Side-chain swaps in a minibinder against a pyridoxamine 5'-phosphate oxidase family protein

The target was a pyridoxamine 5'-phosphate oxidase family protein from an Anaerolineae bacterium.

Target sequence: MTSAPHEPRRTRPDIPKEYGIPDDETDMVERGWVVEQLTSARHYWLITSYPDGRPHTVPSWGSWIDNRLYFSGGDMTRHAKNLLVNPTMIAHLESGDRVVIVYGRAERANDLPPDLLARIEADYAVKYGAGEGAQFALIPEKVLAWTTYPNTPTRFLFD

Starting minibinder: DNEKYDSFMNGLDPFMRDKVAEYMEKNGYTPADFLTKEAIEDLAHKSGIADMIDLGDLDDIFA

Modelled complex:
Amino acid sequence: MTSAPHEPRRTRPDIPKEYGIPDDETDMVERGWVVEQLTSARHYWLITSYPDGRPHTVPSWGSWIDNRLYFSGGDMTRHAKNLLVNPTMIAHLESGDRVVIVYGRAERANDLPPDLLARIEADYAVKYGAGEGAQFALIPEKVLAWTTYPNTPTRFLFD
Amino acid sequence: DNEKYDSFMNGLDPFMRDKVAEYMEKNGYTPADFLTKEAIEDLAHKSGIADMIDLGDLDDIFA
């Protein structure tokens, strides 16, 4: 553990009370669980927008390190081209029952520090058998997560 | 000379390269079978990756 990024603010989501989500923090999802899900995942579903606003989704390889998702985006891929026009995106994990949804903006992952690049390559090697770098970083703005609806829905705000 | 094929493959994500390679192996193709833009377009469609990429970039590869 070399440095700690800023801790996100952990709250209940802004959802109408008719949905039955509690106001208190009692059963909210822990940040550590979210980090574990994002770190251990093999595939990340990316949602991007075409230049005309139509949605696009694709699964991608990635590595969650220090509150960033580093993910693949070769120059010919639709999601890479979409992100160069509109960097706003969502990444979410596989499960509809154990849910993690990351909202944020992508940046090109250029000129990464060598030790960060090595960490990404090591994770890619473990997960996929490949020692390849990521082309983008998702900078999170908000994470929604839950395991048992309606008691656990939790929002993490990265401000 | 596989230069065009290599340029195409290098523009893909690793997941997509694996799909292309699987299709080629199952059907007995090699890089030498993909020397034209049309052949690579057909490869992208038949391997199941065309909807994930912008095939317009082939114009630059074959310029």

However plausible they seem, all structures and binding effects described here were computed, not measured.

The first candidate carried p.Leu12Tyr in a binder loop. The starting design, which served as the baseline, could not be placed reliably on the target, so Leu12 had no assignable partners. The swap underperformed in silico. Placement stayed uncertain with the larger aromatic side chain, leaving no contacts to explain why.

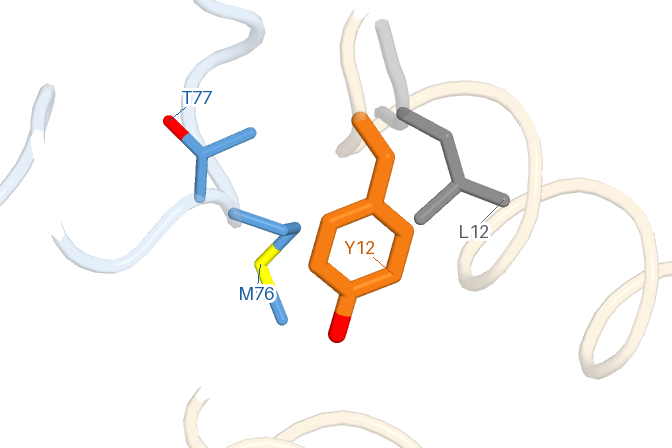
Binder swap p.Leu12Tyr near target Met76 and Thr77, with the old side chain gray, the new one orange and target residues blue. These views use one predicted model apiece and draw its polar contacts as dashes; the discussion ignores those that don't recur across predictions.

Candidate 2 combined the loop swaps p.Asp13Thr and p.Asp54Trp with p.Pro14His in helix 2, again at positions without known partners. It was inferior by the score. It too lacked a dependable pose, and no single swap could be blamed.

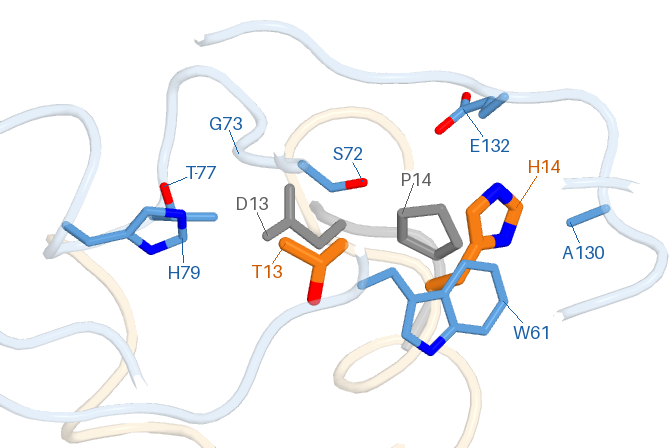
Binder swaps p.Asp13Thr and p.Pro14His near target Trp61, Ser72, Gly73, Thr77, His79 and Glu132.

Candidate 3 brought p.Phe15Trp and p.Asp18Glu to helix 2 and p.Asp57Ser to helix 4 of the same unplaced baseline. The set was predicted to be advantageous and became the baseline. A credible pose now emerged: binder Ser57 lay against target Met76 and hydrogen-bonded to target Lys81, while binder Trp15 grazed target Val58, Pro59 and Trp61. Binder Glu18 made no lasting contact. A small hydroxyl side chain may suit a spot between a methionine and a lysine, though the three swaps shared the credit.

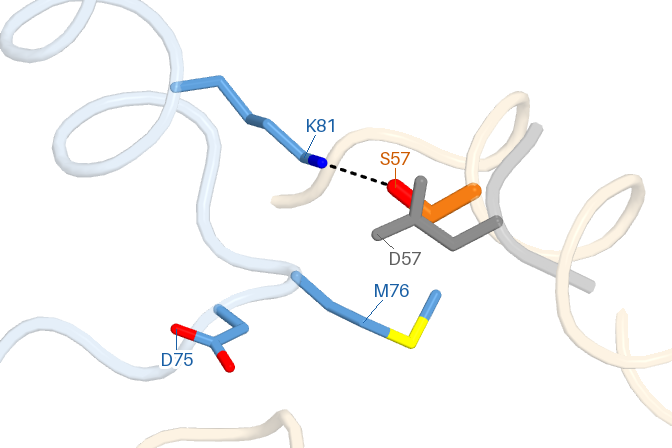
Binder swap p.Asp57Ser near target Asp75, Met76 and Lys81.

In candidate 4, the swaps were p.Phe8Ile in helix 1, p.Leu12Met and p.Ser57Tyr. Binder Phe8 and Ser57 had both rested against target Met76, with Ser57 also bonding to target Lys81, and binder Leu12 had brushed target Gly74 and Met76. The combination was predicted to be severely damaging, and the pose became unreliable. Removing one ring beside the methionine while forcing another into a serine's space may have spoiled the fit.

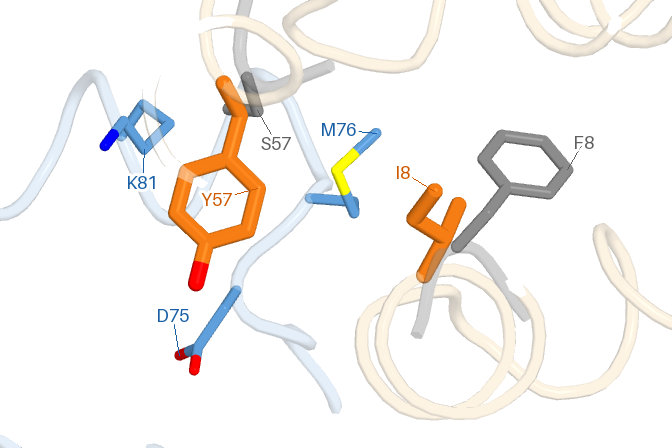
Binder swaps p.Ser57Tyr and p.Phe8Ile near target Asp75, Met76 and Lys81.

Candidate 5 joined p.Phe8Gln to the loop swaps p.Ile53Thr and p.Asp54Glu. Like Phe8, binder Ile53 had touched target Met76, and it also reached Thr77. Binder Asp54 had made a backbone hydrogen bond with target Met76, leaned on Arg78 and Lys81, and formed a salt bridge with Arg78. This candidate was far inferior by the score and had no trustworthy placement. Two hydrophobic neighbors of the methionine had become polar, a plausible cause, although the longer acid could also have contributed.

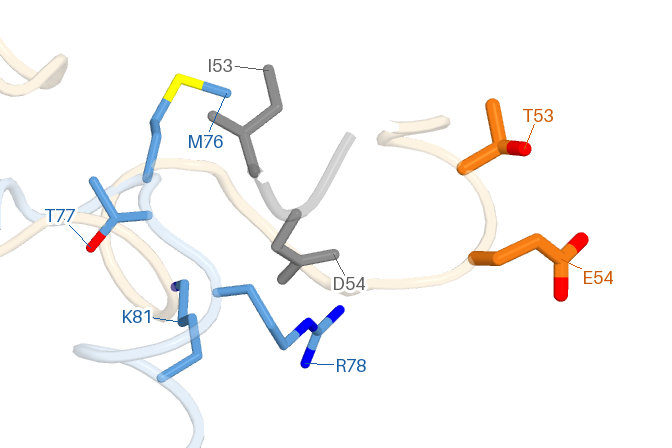
Binder swaps p.Asp54Glu and p.Ile53Thr, overlaid on the baseline pose, near target Met76, Thr77, Arg78 and Lys81.

Next came p.Asp1Met, p.Gly11Asn and p.Arg17Gln. Binder Asp1 had no regular partner, Gly11 in helix 1 had hydrogen-bonded backbone to backbone with target Asp75 and Met76, and binder Arg17 in helix 2 had formed a salt bridge with target Glu132. In silico, the trio underperformed. Binder Asn11 kept the backbone bonds and added packing against target Met76, but binder Met1 and Gln17 found no stable partners, and Asp54 stopped leaning on target Arg78. Losing the charge pair with Glu132 may have outweighed the added packing.

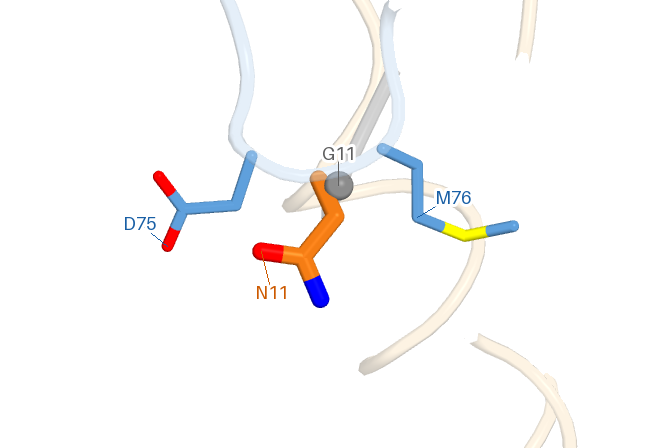
Binder swap p.Gly11Asn near target Asp75 and Met76.

Candidate 7 took p.Gly11Asn together with p.Tyr29Leu and p.Ser57Asp. Binder Gly11 had supplied its backbone bonds, Tyr29 sat in a loop without a persistent target contact, and Ser57 had engaged target Met76 and Lys81. The result was inferior by the score, with no well-defined pose. Aspartate might seem a natural partner for Lys81, yet every design with Asp57 had been hard to place. A charge so close to Met76 may have been unwelcome, though the other swaps clouded that reading.

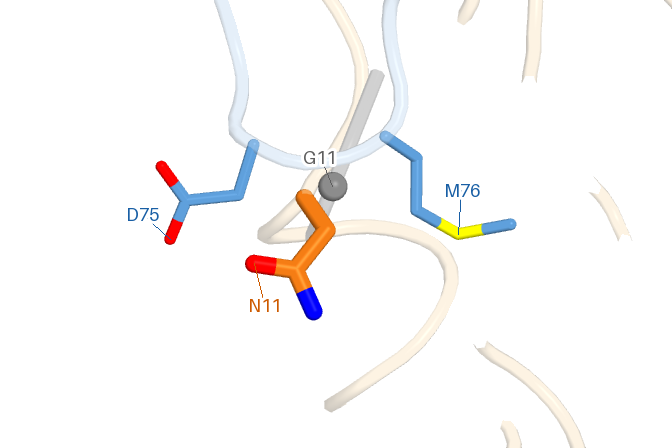
Binder swap p.Gly11Asn beside target Asp75 and Met76.

Candidate 8 made one swap, p.Asp13Ser. The binder's loop aspartate had pressed against target Ser72, Gly73 and Thr77 and hydrogen-bonded to the backbone of Gly73 and Gly74. Serine outperformed it in silico by a wide margin, giving a new baseline. Ser13 only skimmed those residues and target His79, but contacts grew elsewhere. Binder Pro14 met target Ser72, binder Trp15 settled against target Pro59, and binder Asp54 gained a salt bridge with target Lys81 while giving up its packing against Arg78. A smaller, neutral residue probably let the binder seat better and avoided the cost of stripping water from a charge. Giving up hydrogen bonds can evidently be worthwhile.

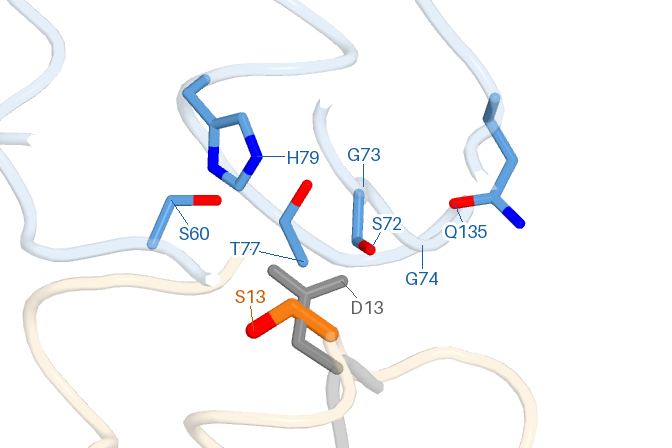
Binder swap p.Asp13Ser near target Ser60, Ser72, Gly73, Gly74, Thr77 and His79.

The swaps in candidate 9 were p.Pro14Gln, p.Glu18Ile and p.Ile53Ser. In this baseline, binder Pro14 nestled against target Trp61, Ser72 and Glu132, binder Glu18 touched target Trp61, and binder Ile53 contacted target Met76 and Thr77. Together they were predicted to be highly damaging, and no clear pose survived. Proline offers a rigid, nonpolar ring to a tryptophan, and isoleucine covers a methionine well, so polar replacements may have weakened both patches.

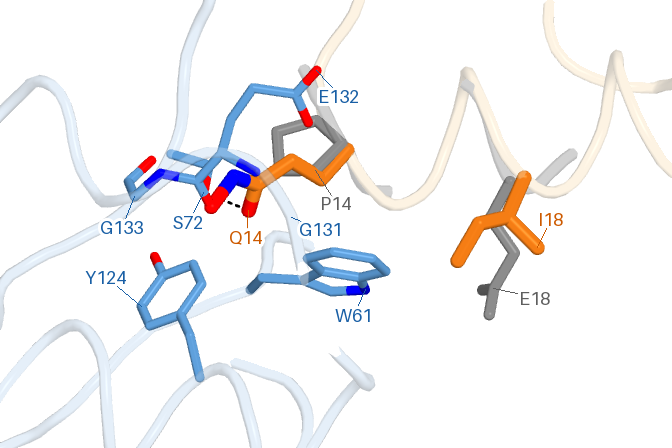
Binder swaps p.Pro14Gln and p.Glu18Ile near target Trp61, Ser72, Tyr124 and Glu132.

Candidate 10 introduced p.Glu18Ser, p.Ile53Trp and p.Ser57Ile. Binder Glu18 had bordered target Trp61, binder Ile53 had met target Met76 and Thr77, and binder Ser57 had met target Met76 and Lys81. It underperformed badly in silico and could not be positioned with confidence. Greater bulk may have crowded the methionine, and isoleucine's side chain could not hydrogen-bond to the lysine.

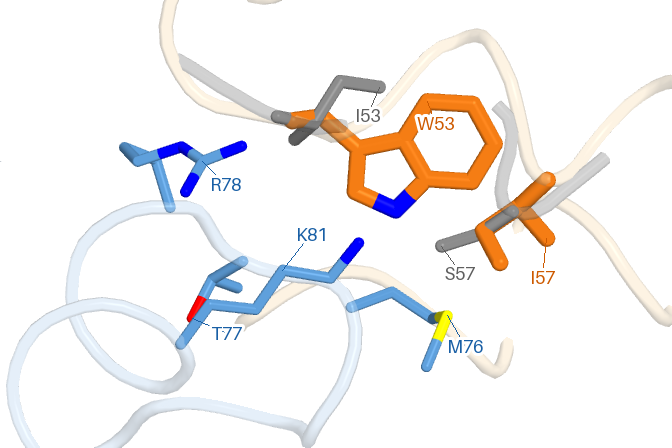
Binder swaps p.Ile53Trp and p.Ser57Ile near target Met76, Thr77, Arg78 and Lys81.

Candidate 11 tested p.Ser13Glu alone, where the binder's serine had lightly touched target Ser72, Gly73, Gly74, Thr77 and His79. Glutamate was far inferior by the score, and the pose dissolved into uncertainty. Serine had now beaten both acids in single swaps, suggesting that this glycine-rich target loop left little room for length or negative charge.

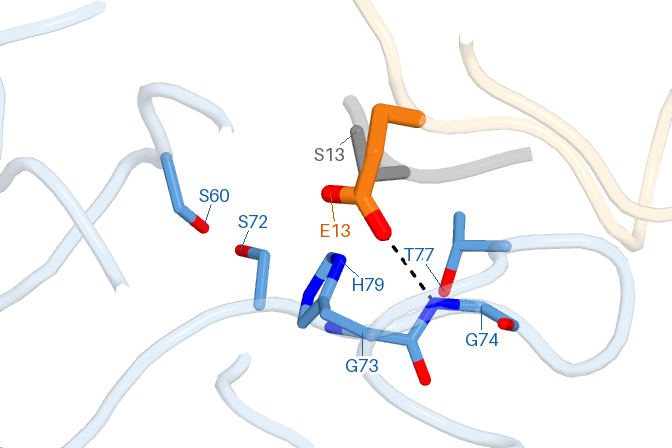
Binder swap p.Ser13Glu near target Ser60, Ser72, Gly73, Gly74, Thr77 and His79.

Candidate 12 comprised p.Gly11Ala, p.Leu12Ile and the loop swap p.Met52Leu. Binder Gly11 had bonded to the backbone of target Asp75 and Met76, and binder Leu12 had skimmed target Gly74 and Thr77. Binder Met52 had lain against target Val58 and shared a backbone hydrogen bond with target Arg78. The group was predicted to be advantageous and was carried forward as the baseline. Binder Ala11 kept the backbone bonds and added contact with target Met76, Leu52 preserved its predecessor's contacts, and Ile12 remained peripheral. Binder Ser13 gained a backbone bond with target Gly73. Alanine may have steadied the helix while offering a methyl group to the methionine, but its contribution was not isolated.

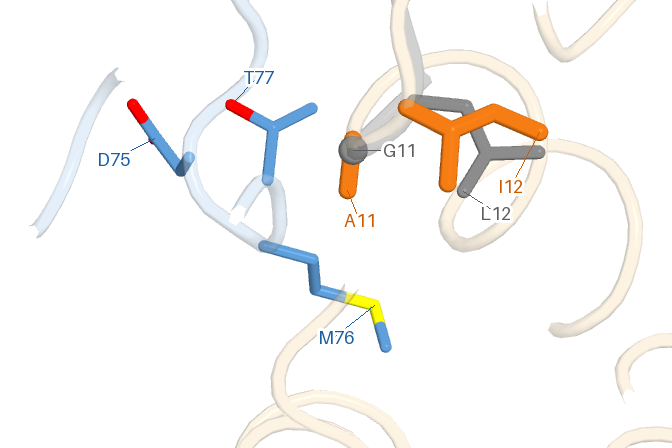
Binder swaps p.Gly11Ala and p.Leu12Ile near target Asp75, Met76 and Thr77.

In candidate 13, p.Asp54Tyr accompanied p.Leu55Ile and p.Leu58Gln in helix 4. Binder Asp54 had formed salt bridges with target Arg78 and Lys81. Binder Leu58 had sat against target Met76, which binder Leu55 only grazed. The prediction was that these swaps were strongly damaging. Binder Tyr54 kept the backbone bond to target Met76 and lay against both basic residues, but without salt bridges. Binder Ile55 stayed marginal, Gln58 disengaged, and Ser57 lost both its partners. New backbone hydrogen bonds from binder Asp51 and Ile53 to target Arg78, and contact between binder Glu18 and target Trp61, apparently could not repay the lost charge pairing and hydrophobic cover.

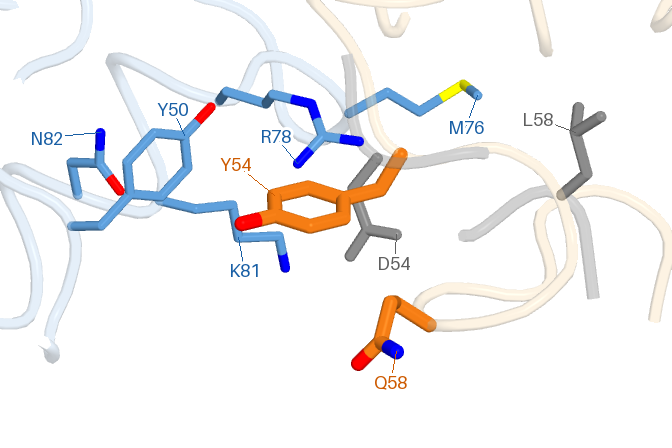
Binder swaps p.Asp54Tyr and p.Leu58Gln near target Tyr50, Met76, Arg78, Lys81 and Asn82.

Candidate 14 contained p.Ile12Val, p.Pro14Ala and p.Asp54Glu. Binder Ile12 had brushed target Gly73, Gly74 and Thr77, binder Pro14 had met target Trp61, Ser72 and Glu132, and binder Asp54 had paired with target Arg78 and Lys81. By the score, it was greatly inferior. Binder Glu54 nevertheless retained the salt bridges, and Val12 made a backbone bond with target Gly74. Binder Ala14 kept only target Trp61, and binder Ser13 lost its bond to target Gly73, although Ser13, Glu18 and Ile61 of the binder picked up packing contacts. Losing proline's rigidity may have mattered, but the contacts did not account well for so large a drop.

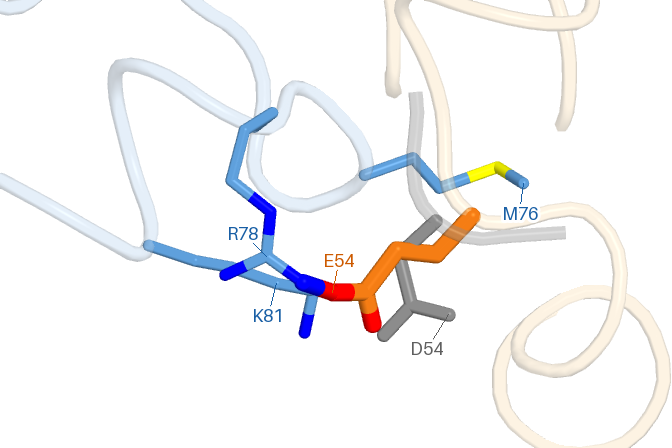
Binder swap p.Asp54Glu near target Met76, Arg78 and Lys81.

Candidate 15 isolated p.Leu55Ile, at a binder position in only glancing contact with target Met76. The swap was predicted to be tolerated, making essentially no difference, and the baseline stayed. Isoleucine touched the methionine just as lightly. This suggested that candidate 13 had suffered from its swaps at positions 54 and 58.

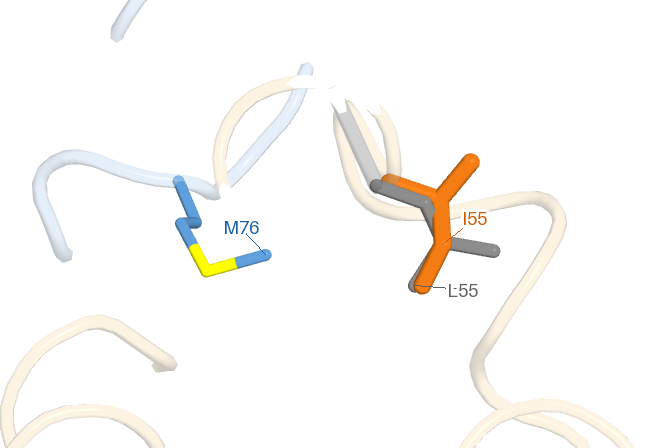
Binder swap p.Leu55Ile near target Met76.

Candidate 16 made the aromatic swaps p.Phe8Tyr, p.Trp15Phe and p.Leu55Phe. Binder Phe8 had rested against target Met76, binder Leu55 had grazed it, and binder Trp15 had lain against target Pro59 and Trp61. This design underperformed in silico. All these contacts persisted, and binder Phe15 even reached target His43, but binder Ser13 lost its backbone bond with target Gly73. A subtle shift in seating was possible, though no one swap could be held responsible.

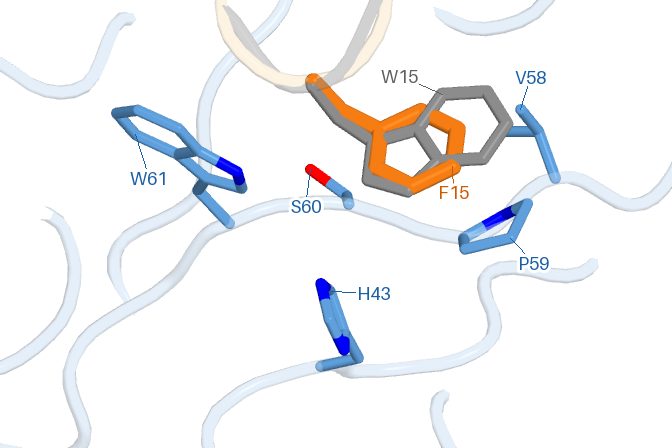
Binder swap p.Trp15Phe near target His43, Val58, Pro59, Ser60 and Trp61.

The best design overall was candidate 12, far superior to the start by the score and with a confidently predicted interface. It carried p.Gly11Ala, p.Leu12Ile, p.Asp13Ser, p.Phe15Trp, p.Asp18Glu, p.Met52Leu and p.Asp57Ser.

Final minibinder: DNEKYDSFMNAISPWMREKVAEYMEKNGYTPADFLTKEAIEDLAHKSGIADLIDLGSLDDIFA

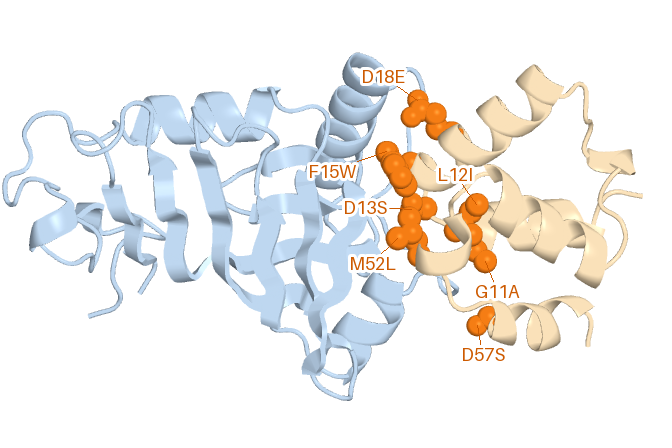
The whole final complex, with the target pale blue, the binder pale orange and side chains that differ from the start as orange spheres.

The predictions favored a binder that surrounded target Met76 with the nonpolar Phe8, Ala11, Ile53 and Leu58, and held its backbone through hydrogen bonds from binder positions 11 and 54. Around this center, they favored a small, neutral Ser13 against the target's glycine-rich loop and a small Ser57 able to hydrogen-bond to target Lys81. Binder Pro14 and Trp15 offered rings to target Trp61, with Trp15 also reaching Pro59, while binder Met16 and Leu52 covered target Thr77 and Val58, respectively. Charges were favored where they had partners: binder Arg17 opposite target Glu132, and binder Asp54 opposite target Arg78 and Lys81.

The clearest thing the predictions advised against was an acid at binder position 13. On the weaker evidence of combined swaps, they also disfavored polar residues at 8, 53 and 58, bulky ones at 53 and 57, an aspartate at 57, and replacing Pro14, Arg17 or Asp54. Position 55 accepted leucine and isoleucine about equally.